# Designing a nanobody against dehaloperoxidase A

The target is dehaloperoxidase A from Amphitrite ornata: MGFKQDIATIRGDLRTYAQDIFLAFLNKYPDERRYFKNYVGKSDQELKSMAKFGDHTEKVFNLMMEVADRATDCVPLASDANTLVQMKQHSSLTTGNFEKLFVALVEYMRASGQSFDSQSWDRFGKNLVSALSSAGMK

The starting nanobody, numbered sequentially along its chain: EVQLVESGGGLVQPGRSLTLSCAASGFTISLTAMGWYRQAPGKQRELVAAIYPRKIEYADSVKGRFTISRDNAKNSIYLQMNSLRPEDTALYYCARISVTGNEEDNVWGQGTQVTVSS

The predicted pose of the binder on its target:
């Protein structure tokens, strides 16, 4: 119930939420910037001014919202996990990267002052990581 | 080490203005929940203003007079206090507001005294 409303909320301002949540992730886990060479050494404001950053984060979160929307009781479809594992953009990533992203996402939601169902997103993140591992992600 | 350092308190006359500053170190304040609390003698500590990624909240007693702001480049928050009243006299604390909702889990500064008196 709240999880589905949260998807609608994020989709209603997707680019801004995508940029902010991804920045929260990079700020919480500075070492994760090593996977995103073009973002190293840049401030939040500098990154938000880069078209590539906005386009990339929006694509990531659009896909995340689609996977979330197709999930049942915060369990993603196995087919979506398989698709995510096979994406060439993810070839150097591990489940640990996704774990950290969802830790930061849940923390952002709890700190946001908005009525996100952060428990459901924590469950969804853990279920997605498990599904990615089952699909062959290291 | 995570630290919050307040400054800008002092003695001022009623009706005057004062700006409090809080510099954070050991973490990035951007996209976090930050706030100002105050504690008057013999009273419980109360939230004065909170700044969230997409929202600002004020206690009813300070709405229209106080303004919280955030400067991500300086990793600092501020409290602009206008039209000060004697009842605003308190020790003012900067805090990173805990995601758990429990105030004991907040990161707290040392506090800066504001005294509004003739």
């Amino acid at each position: 119930m709240g999880f589905k409303q949260d998807i609608a909320t994020i989709r209603g301002d997707l680019r801004t939420y995508a940029q902010d949540i991804f920045l929260a992730f990079l700020n919480k886990y500075p070492d994760e910037r090593r996977y995103f060479k073009n973002y190293v050494g840049k401030s939040d404001q500098e990154l938000k001014s880069m078209a590539k950053f906005g386009d990339h984060t929006e694509k990531v979160f659009n896909l995340m919202m689609e996977v979330a929307d197709r999930a049942t009781d915060c369990v993603p479809l196995a087919s979506d996990a398989n698709t995510l594992v096979q994406m060439k953009q993810h070839s150097s990533l591990t489940t640990g990267n996704f774990e950290k992203l969802f830790v930061a996402l849940v923390e952002y939601m709890r700190a946001s002052g908005q009525s996100f169902d952060s428990q459901s997103w924590d469950r969804f993140g853990k279920n997605l990581v498990s599904a990615l591992s089952s699909a062959g992600m290291k | 080490e995570v630290q919050l350092v307040e400054s800008g308190g002092g003695l001022v006359q009623p009706g005057r203005s004062l700006t409090l500053s809080c510099a954070a170190s050991g973490f990035t304040i951007s996209l976090t929940a930050m706030g100002w609390y105050r504690q008057a003698p013999g009273k419980q500590r109360e939230l004065v203003a909170a700044i969230y990624p997409r929202k600002i909240e004020y206690a009813d007693s300070v709405k229209g007079r106080f303004t919280i702001s955030r400067d991500n480049a300086k990793n600092s928050i501020y409290l602009q206090m206008n039209s000060l009243r004697p009842e605003d006299t308190a020790l003012y604390y900067c805090a990173r507001i805990s995601v758990t909702g429990n105030e004991e889990d907040n990161v707290w500064g040392q506090g800066t005294q504001v005294t509004v008196s003739s």

All structures and all gains or losses in binding described here are computed predictions, untested by experiment.

## Round 1: Ser30 to Asn, Pro53 to Ser, Lys55 to Tyr

The binder's Ser30 hydrogen-bonds to target Asp44, its Pro53 rests on target Tyr108 and Ser112, and its Lys55 hydrogen-bonds to the target's Gly113 backbone. What does replacing all three do?

The variant ranks far worse than the start and cannot be placed reliably on the target. Lost hydrogen bonds or the loss of proline's rigidity could be responsible.

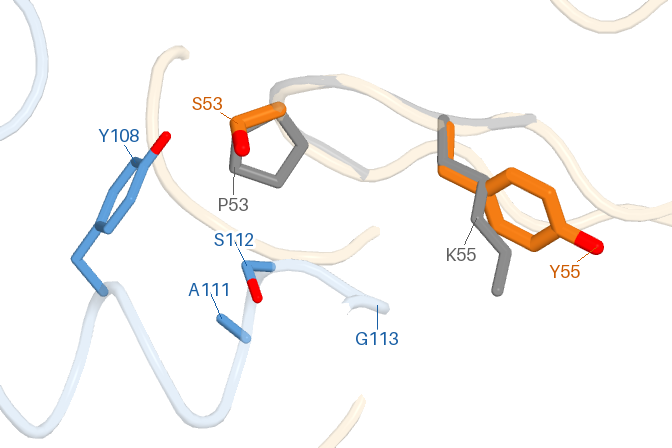
Pro53 to Ser and Lys55 to Tyr overlaid on the earlier pose, with old side chains gray, new ones orange, and target Tyr108, Ser112 and Gly113 blue. In every panel, a dashed line is a polar contact in that particular model; some don't hold up in repeat predictions, and the text doesn't count them.

## Round 2: Val99 to Asp

The binder's Val99, in CDR3, lies against target Arg110. How does a negative charge fare here?

It underperforms the start in silico, and the binding mode becomes uncertain. Although aspartate could pair with arginine, nearby target Glu107 may repel it.

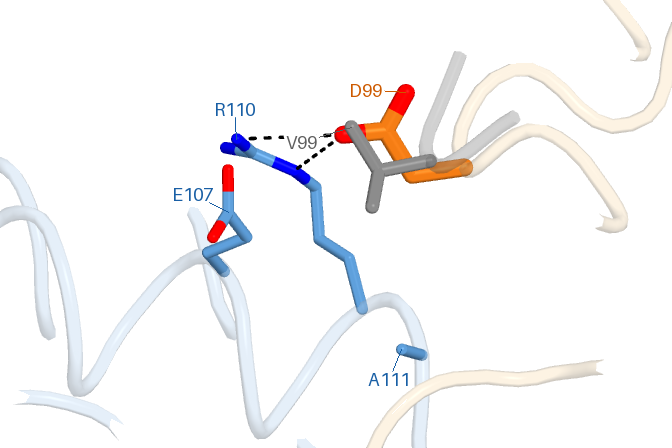
Val99 to Asp beside target Glu107, Arg110 and Ala111.

## Round 3: Thr100 to Ser

The binder's Thr100 has no lasting contact with the target. Does removing its methyl group matter?

The change is predicted to be neutral, so the start remains the running best. Serine makes no stable contact either, which probably explains the tolerance.

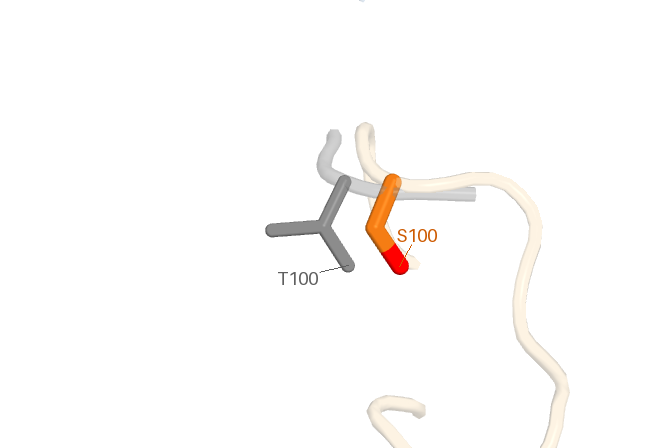
Thr100 to Ser, with no target residue close enough to draw.

## Round 4: Ser30 to Thr, Tyr52 to His, Arg54 to Ser

The binder's Ser30 bonds to target Asp44, and its Tyr52 covers target Ser112 and Gly113. Its Arg54 forms a salt bridge with target Asp13 and a hydrogen bond with target Tyr17. What follows when all three change?

The result is far inferior to the start by the score, with no dependable placement. Serine cannot keep the salt bridge, a plausible cause that this round does not isolate.

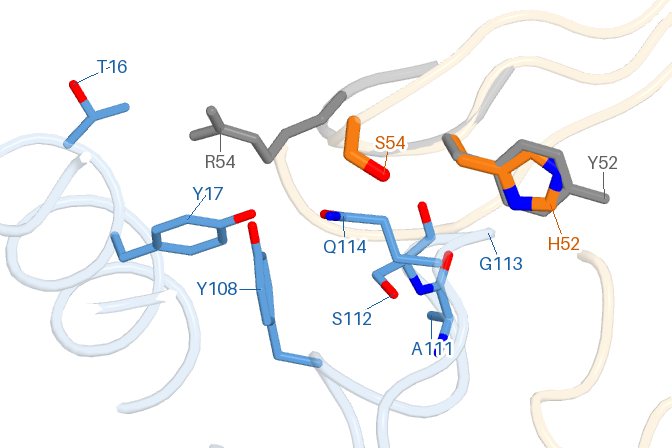
Arg54 to Ser and Tyr52 to His, overlaid near target Tyr17 and Ser112.

## Round 5: Thr32 to Tyr

The binder's Thr32, in CDR1, touches nothing on the target consistently. What does an aromatic ring do here?

It is predicted to be strongly deleterious, and no clear complex emerges. The contacts do not explain this, though the ring might crowd the loop.

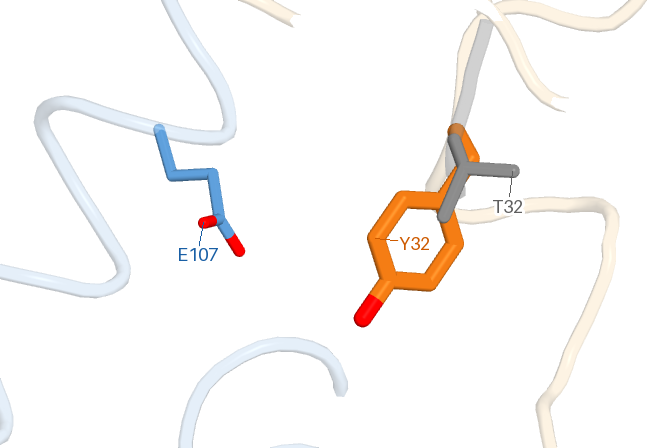
Thr32 to Tyr near target Glu107.

## Round 6: Thr28 to Ser, Leu31 to Lys, Pro53 to Ser

The binder's Thr28 touches target Asn27, its Leu31 sits on target Asp20, Leu23 and Ala24, and its Pro53 meets target Tyr108 and Ser112. How do more polar replacements compare?

They rank far worse than the start and leave the binder's position unresolved. Lysine may suit the partly nonpolar helix face poorly, but the other changes could contribute.

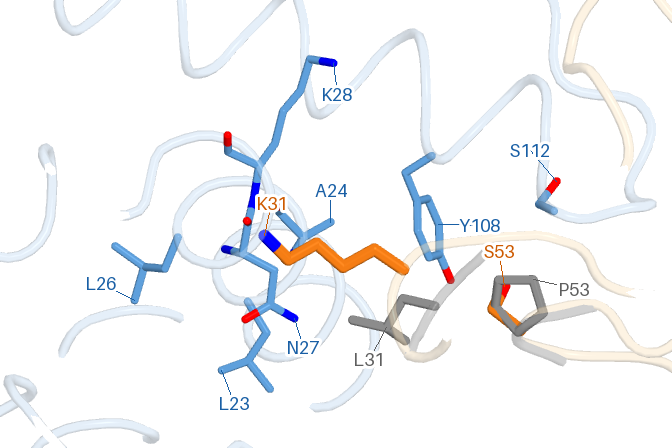
Leu31 to Lys and Pro53 to Ser, overlaid near target Leu23, Ala24 and Tyr108.

## Round 7: Leu31 to Phe, Tyr52 to Arg, Ser98 to Asp

The binder's Leu31 contacts target Asp20, Leu23 and Ala24, its Tyr52 contacts target Ser112 and Gly113, and its Ser98 has no regular partner. What does this combination do?

It outperforms the start in silico by a wide margin, and all three changes enter the running best. Binder Phe31 also reaches target Tyr108, while Arg52 keeps tyrosine's contacts and Asp98 gains none.

Nearby, binder Pro53 picks up target Ala111, and binder Arg54 settles against target Ser112 with a backbone-to-backbone hydrogen bond, although binder Lys55 loses its hydrogen bond. A closer CDR2 fit may explain the gain, but no single change can be credited.

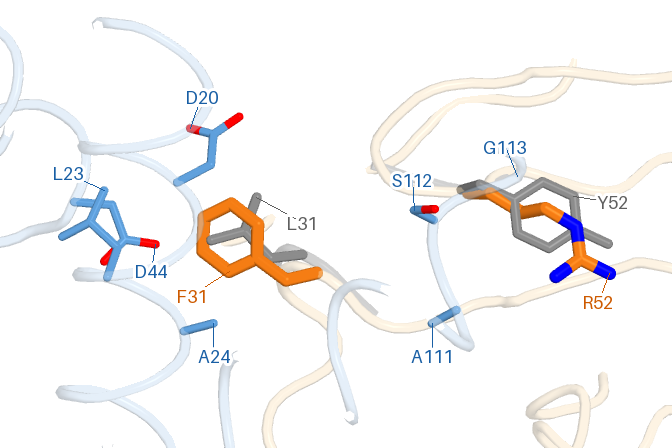
Leu31 to Phe and Tyr52 to Arg, with target Leu23, Ala24, Ser112 and Gly113.

## Round 8: Phe31 to Trp

The binder's Phe31 now touches target Asp20, Leu23, Ala24 and Tyr108. How does a larger ring fare?

It ranks worse than the running best. Tryptophan touches the same residues, so the contacts offer no explanation; its bulk may fit less comfortably.

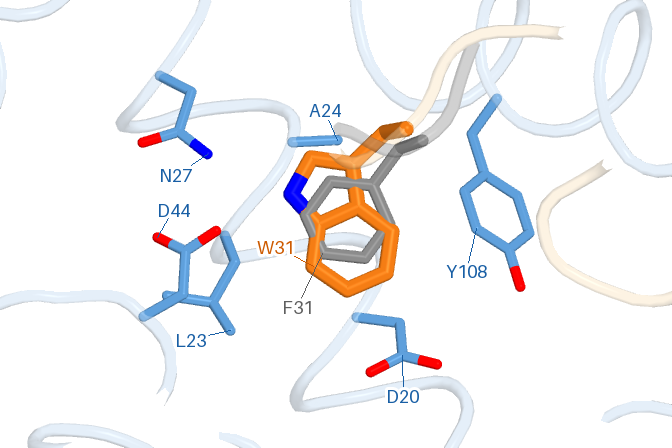
Phe31 to Trp among target Asp20, Leu23, Ala24 and Tyr108.

## Round 9: Phe31 to Pro

What if proline replaces the binder's Phe31 on that same patch?

The change is predicted to be strongly deleterious. Only the contact with target Ala24 survives, suggesting that proline is too short to cover the patch, and it may also distort CDR1.

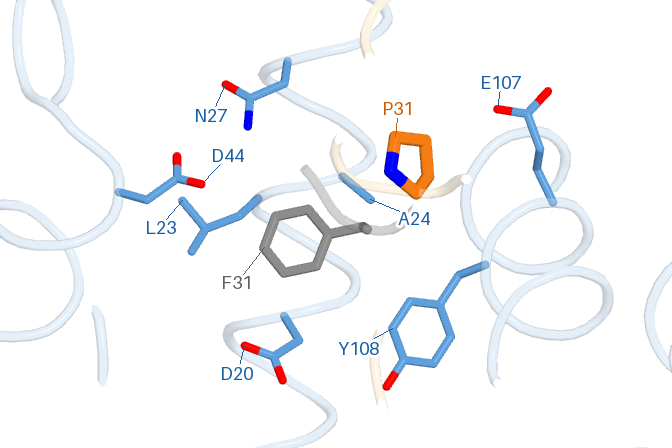
Phe31 to Pro near target Asp20, Leu23, Ala24 and Tyr108.

## Round 10: Phe31 to His, Arg52 to Met, Lys55 to Tyr

The binder's Phe31 covers the patch around target Leu23, its Arg52 lies on target Ser112 and Gly113, and its Lys55 also meets that glycine. How do these replacements rank?

They rank far worse than the running best, without a convincing bound arrangement. A more polar ring or the loss of two positive charges might be the cause.

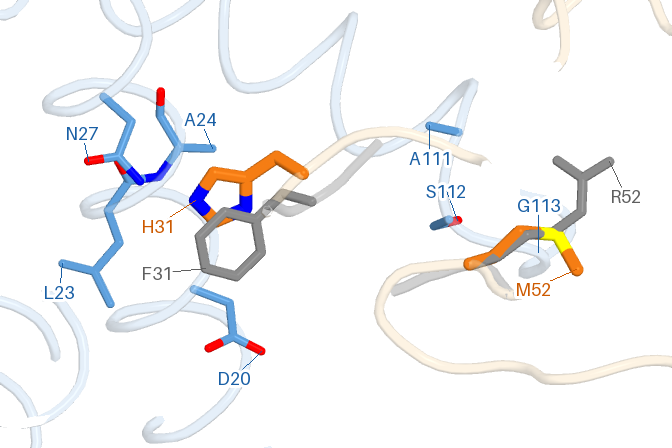
Phe31 to His and Arg52 to Met, overlaid near target Leu23 and Ser112.

## Round 11: Ala33 to Gly, Arg52 to Tyr, Arg54 to Asn

The binder's Ala33 grazes target Ala111, and its Arg52 rests on target Ser112 and Gly113. Its Arg54 engages target Asp13, Tyr17, Ser112 and Gln114. What comes of changing them together?

The variant greatly underperforms the running best in silico and finds no settled orientation. Asparagine lacks the reach and charge for the salt bridge, which is one possible reason.

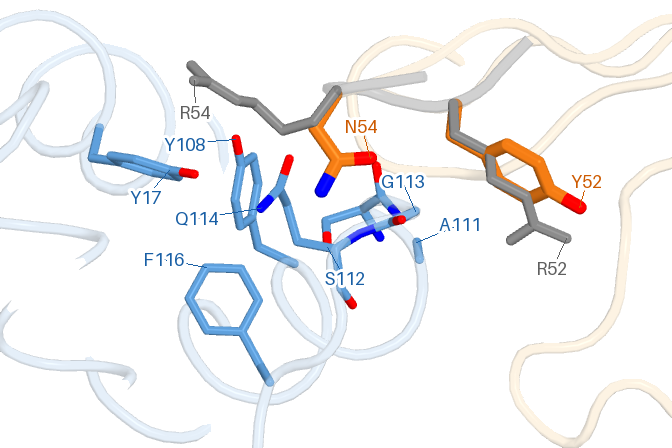
Arg54 to Asn and Arg52 to Tyr, overlaid near target Tyr17, Ser112 and Gln114.

## Round 12: Ser30 to Arg, Phe31 to Leu, Arg52 to Phe

The binder's Ser30 brushes target Asn27 and Asp44, its Phe31 sits around target Leu23, and its Arg52 meets target Ser112 and Gly113. What is the combined effect?

By the score, the variant is far inferior to the running best, and its placement is uncertain. Crowding at binder position 30 or the loss of Arg52 could matter, but the effects cannot be separated.

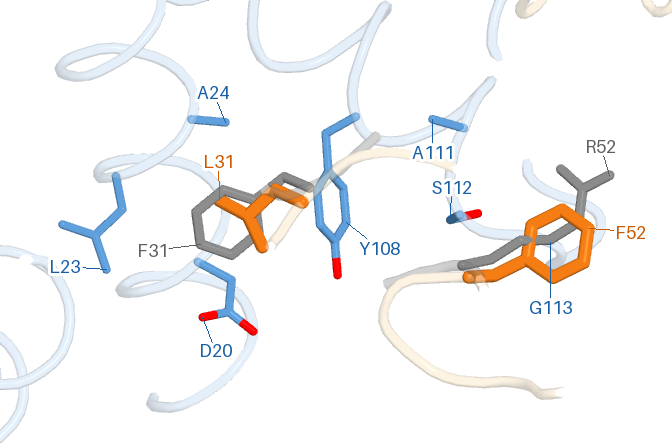
Phe31 to Leu and Arg52 to Phe, with target Leu23, Tyr108 and Ser112.

## Round 13: Arg52 to Val, Arg54 to Ile, Val99 to Asp

The binder's Arg52 and Arg54 both touch target Ser112, the latter also pairing with target Asp13, while its Val99 leans on target Arg110. What does this set of changes do?

It ranks far worse than the running best, yielding no trustworthy complex. Losing the salt bridge may compound the cost of Asp99, already unfavorable alone.

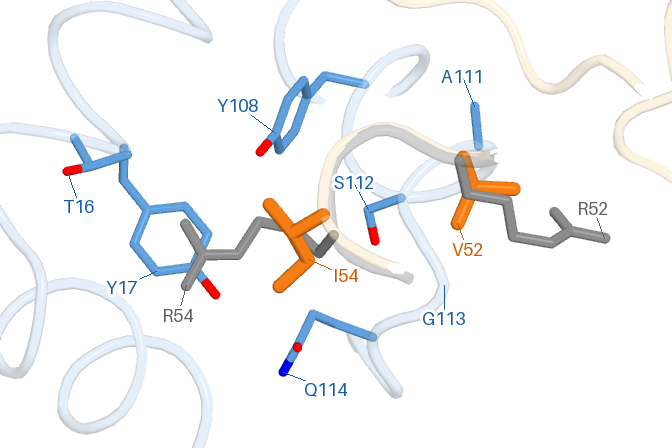
Arg54 to Ile and Arg52 to Val, overlaid near target Tyr17, Ser112 and Gly113.

## Round 14: Phe31 to Leu

The binder's Phe31 contacts target Asp20, Leu23, Ala24 and Tyr108. What happens when leucine returns on its own?

The change is predicted to be beneficial and joins the running best. Leucine gives up target Tyr108 but keeps the other contacts, and binder Val99 gains target Glu107. The smaller side chain may let the nanobody seat better. In hindsight, the gain in round 7 and the loss in round 12 probably came from the changes outside position 31.

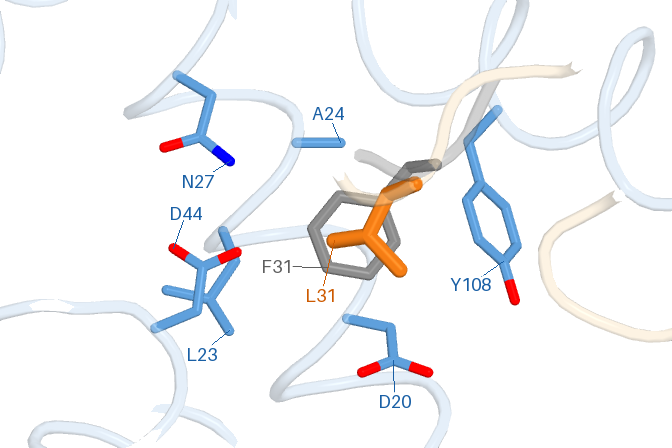
Phe31 to Leu among target Asp20, Leu23, Ala24 and Tyr108.

## Round 15: Arg52 to Glu

The binder's Arg52 now hydrogen-bonds to the target's Ala111 backbone while lying on target Ser112 and Gly113. What does reversing its charge do?

The variant falls far below the running best in silico, with no well-defined binding mode. Glutamate's side chain cannot donate that hydrogen bond, and the carbonyl oxygens at the end of this target helix probably disfavor a negative charge.

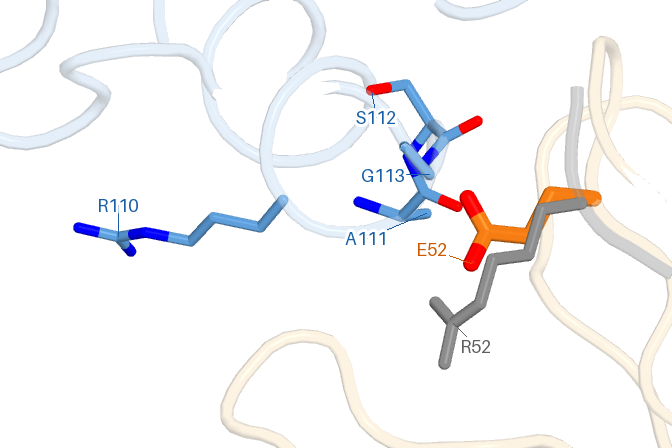
Arg52 to Glu, overlaid near target Ala111, Ser112 and Gly113.

## The final design and what the target wants

The overall best comes from round 14. It carries Tyr52 to Arg and Ser98 to Asp and ranks far better than the start: EVQLVESGGGLVQPGRSLTLSCAASGFTISLTAMGWYRQAPGKQRELVAAIRPRKIEYADSVKGRFTISRDNAKNSIYLQMNSLRPEDTALYYCARIDVTGNEEDNVWGQGTQVTVSS

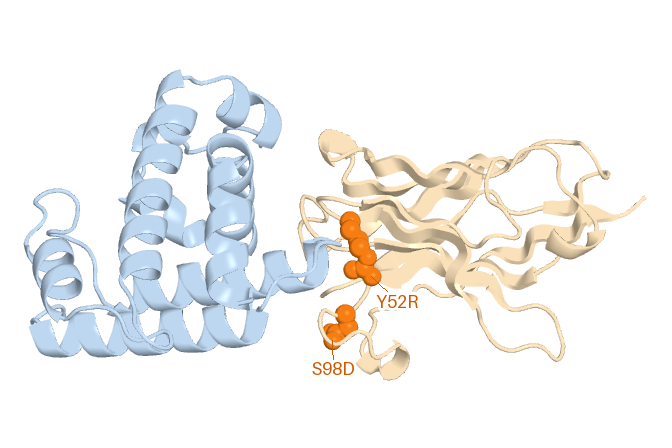
The final complex, with the target pale blue, the binder pale orange and side chains that differ from the start as orange spheres.

The predictions favor a medium-sized hydrophobic side chain at binder position 31, against target Asp20, Leu23 and Ala24. Leucine ranks above phenylalanine, which ranks above tryptophan and proline.

In CDR2 they favor Arg52, donating a hydrogen bond to the target's Ala111 backbone, and Arg54, pairing with target Asp13. However, Arg52 arrives together with Asp98, and Arg54 is never changed alone. The binder's small polar Thr28 and Ser30, nonpolar Ala33, Pro53 and Val99, and long Lys55 complete the modelled interface.

The predictions argue against acidic residues at binder positions 52 and 99, tyrosine at 32, and combinations that strip CDR2 of its arginines or its proline.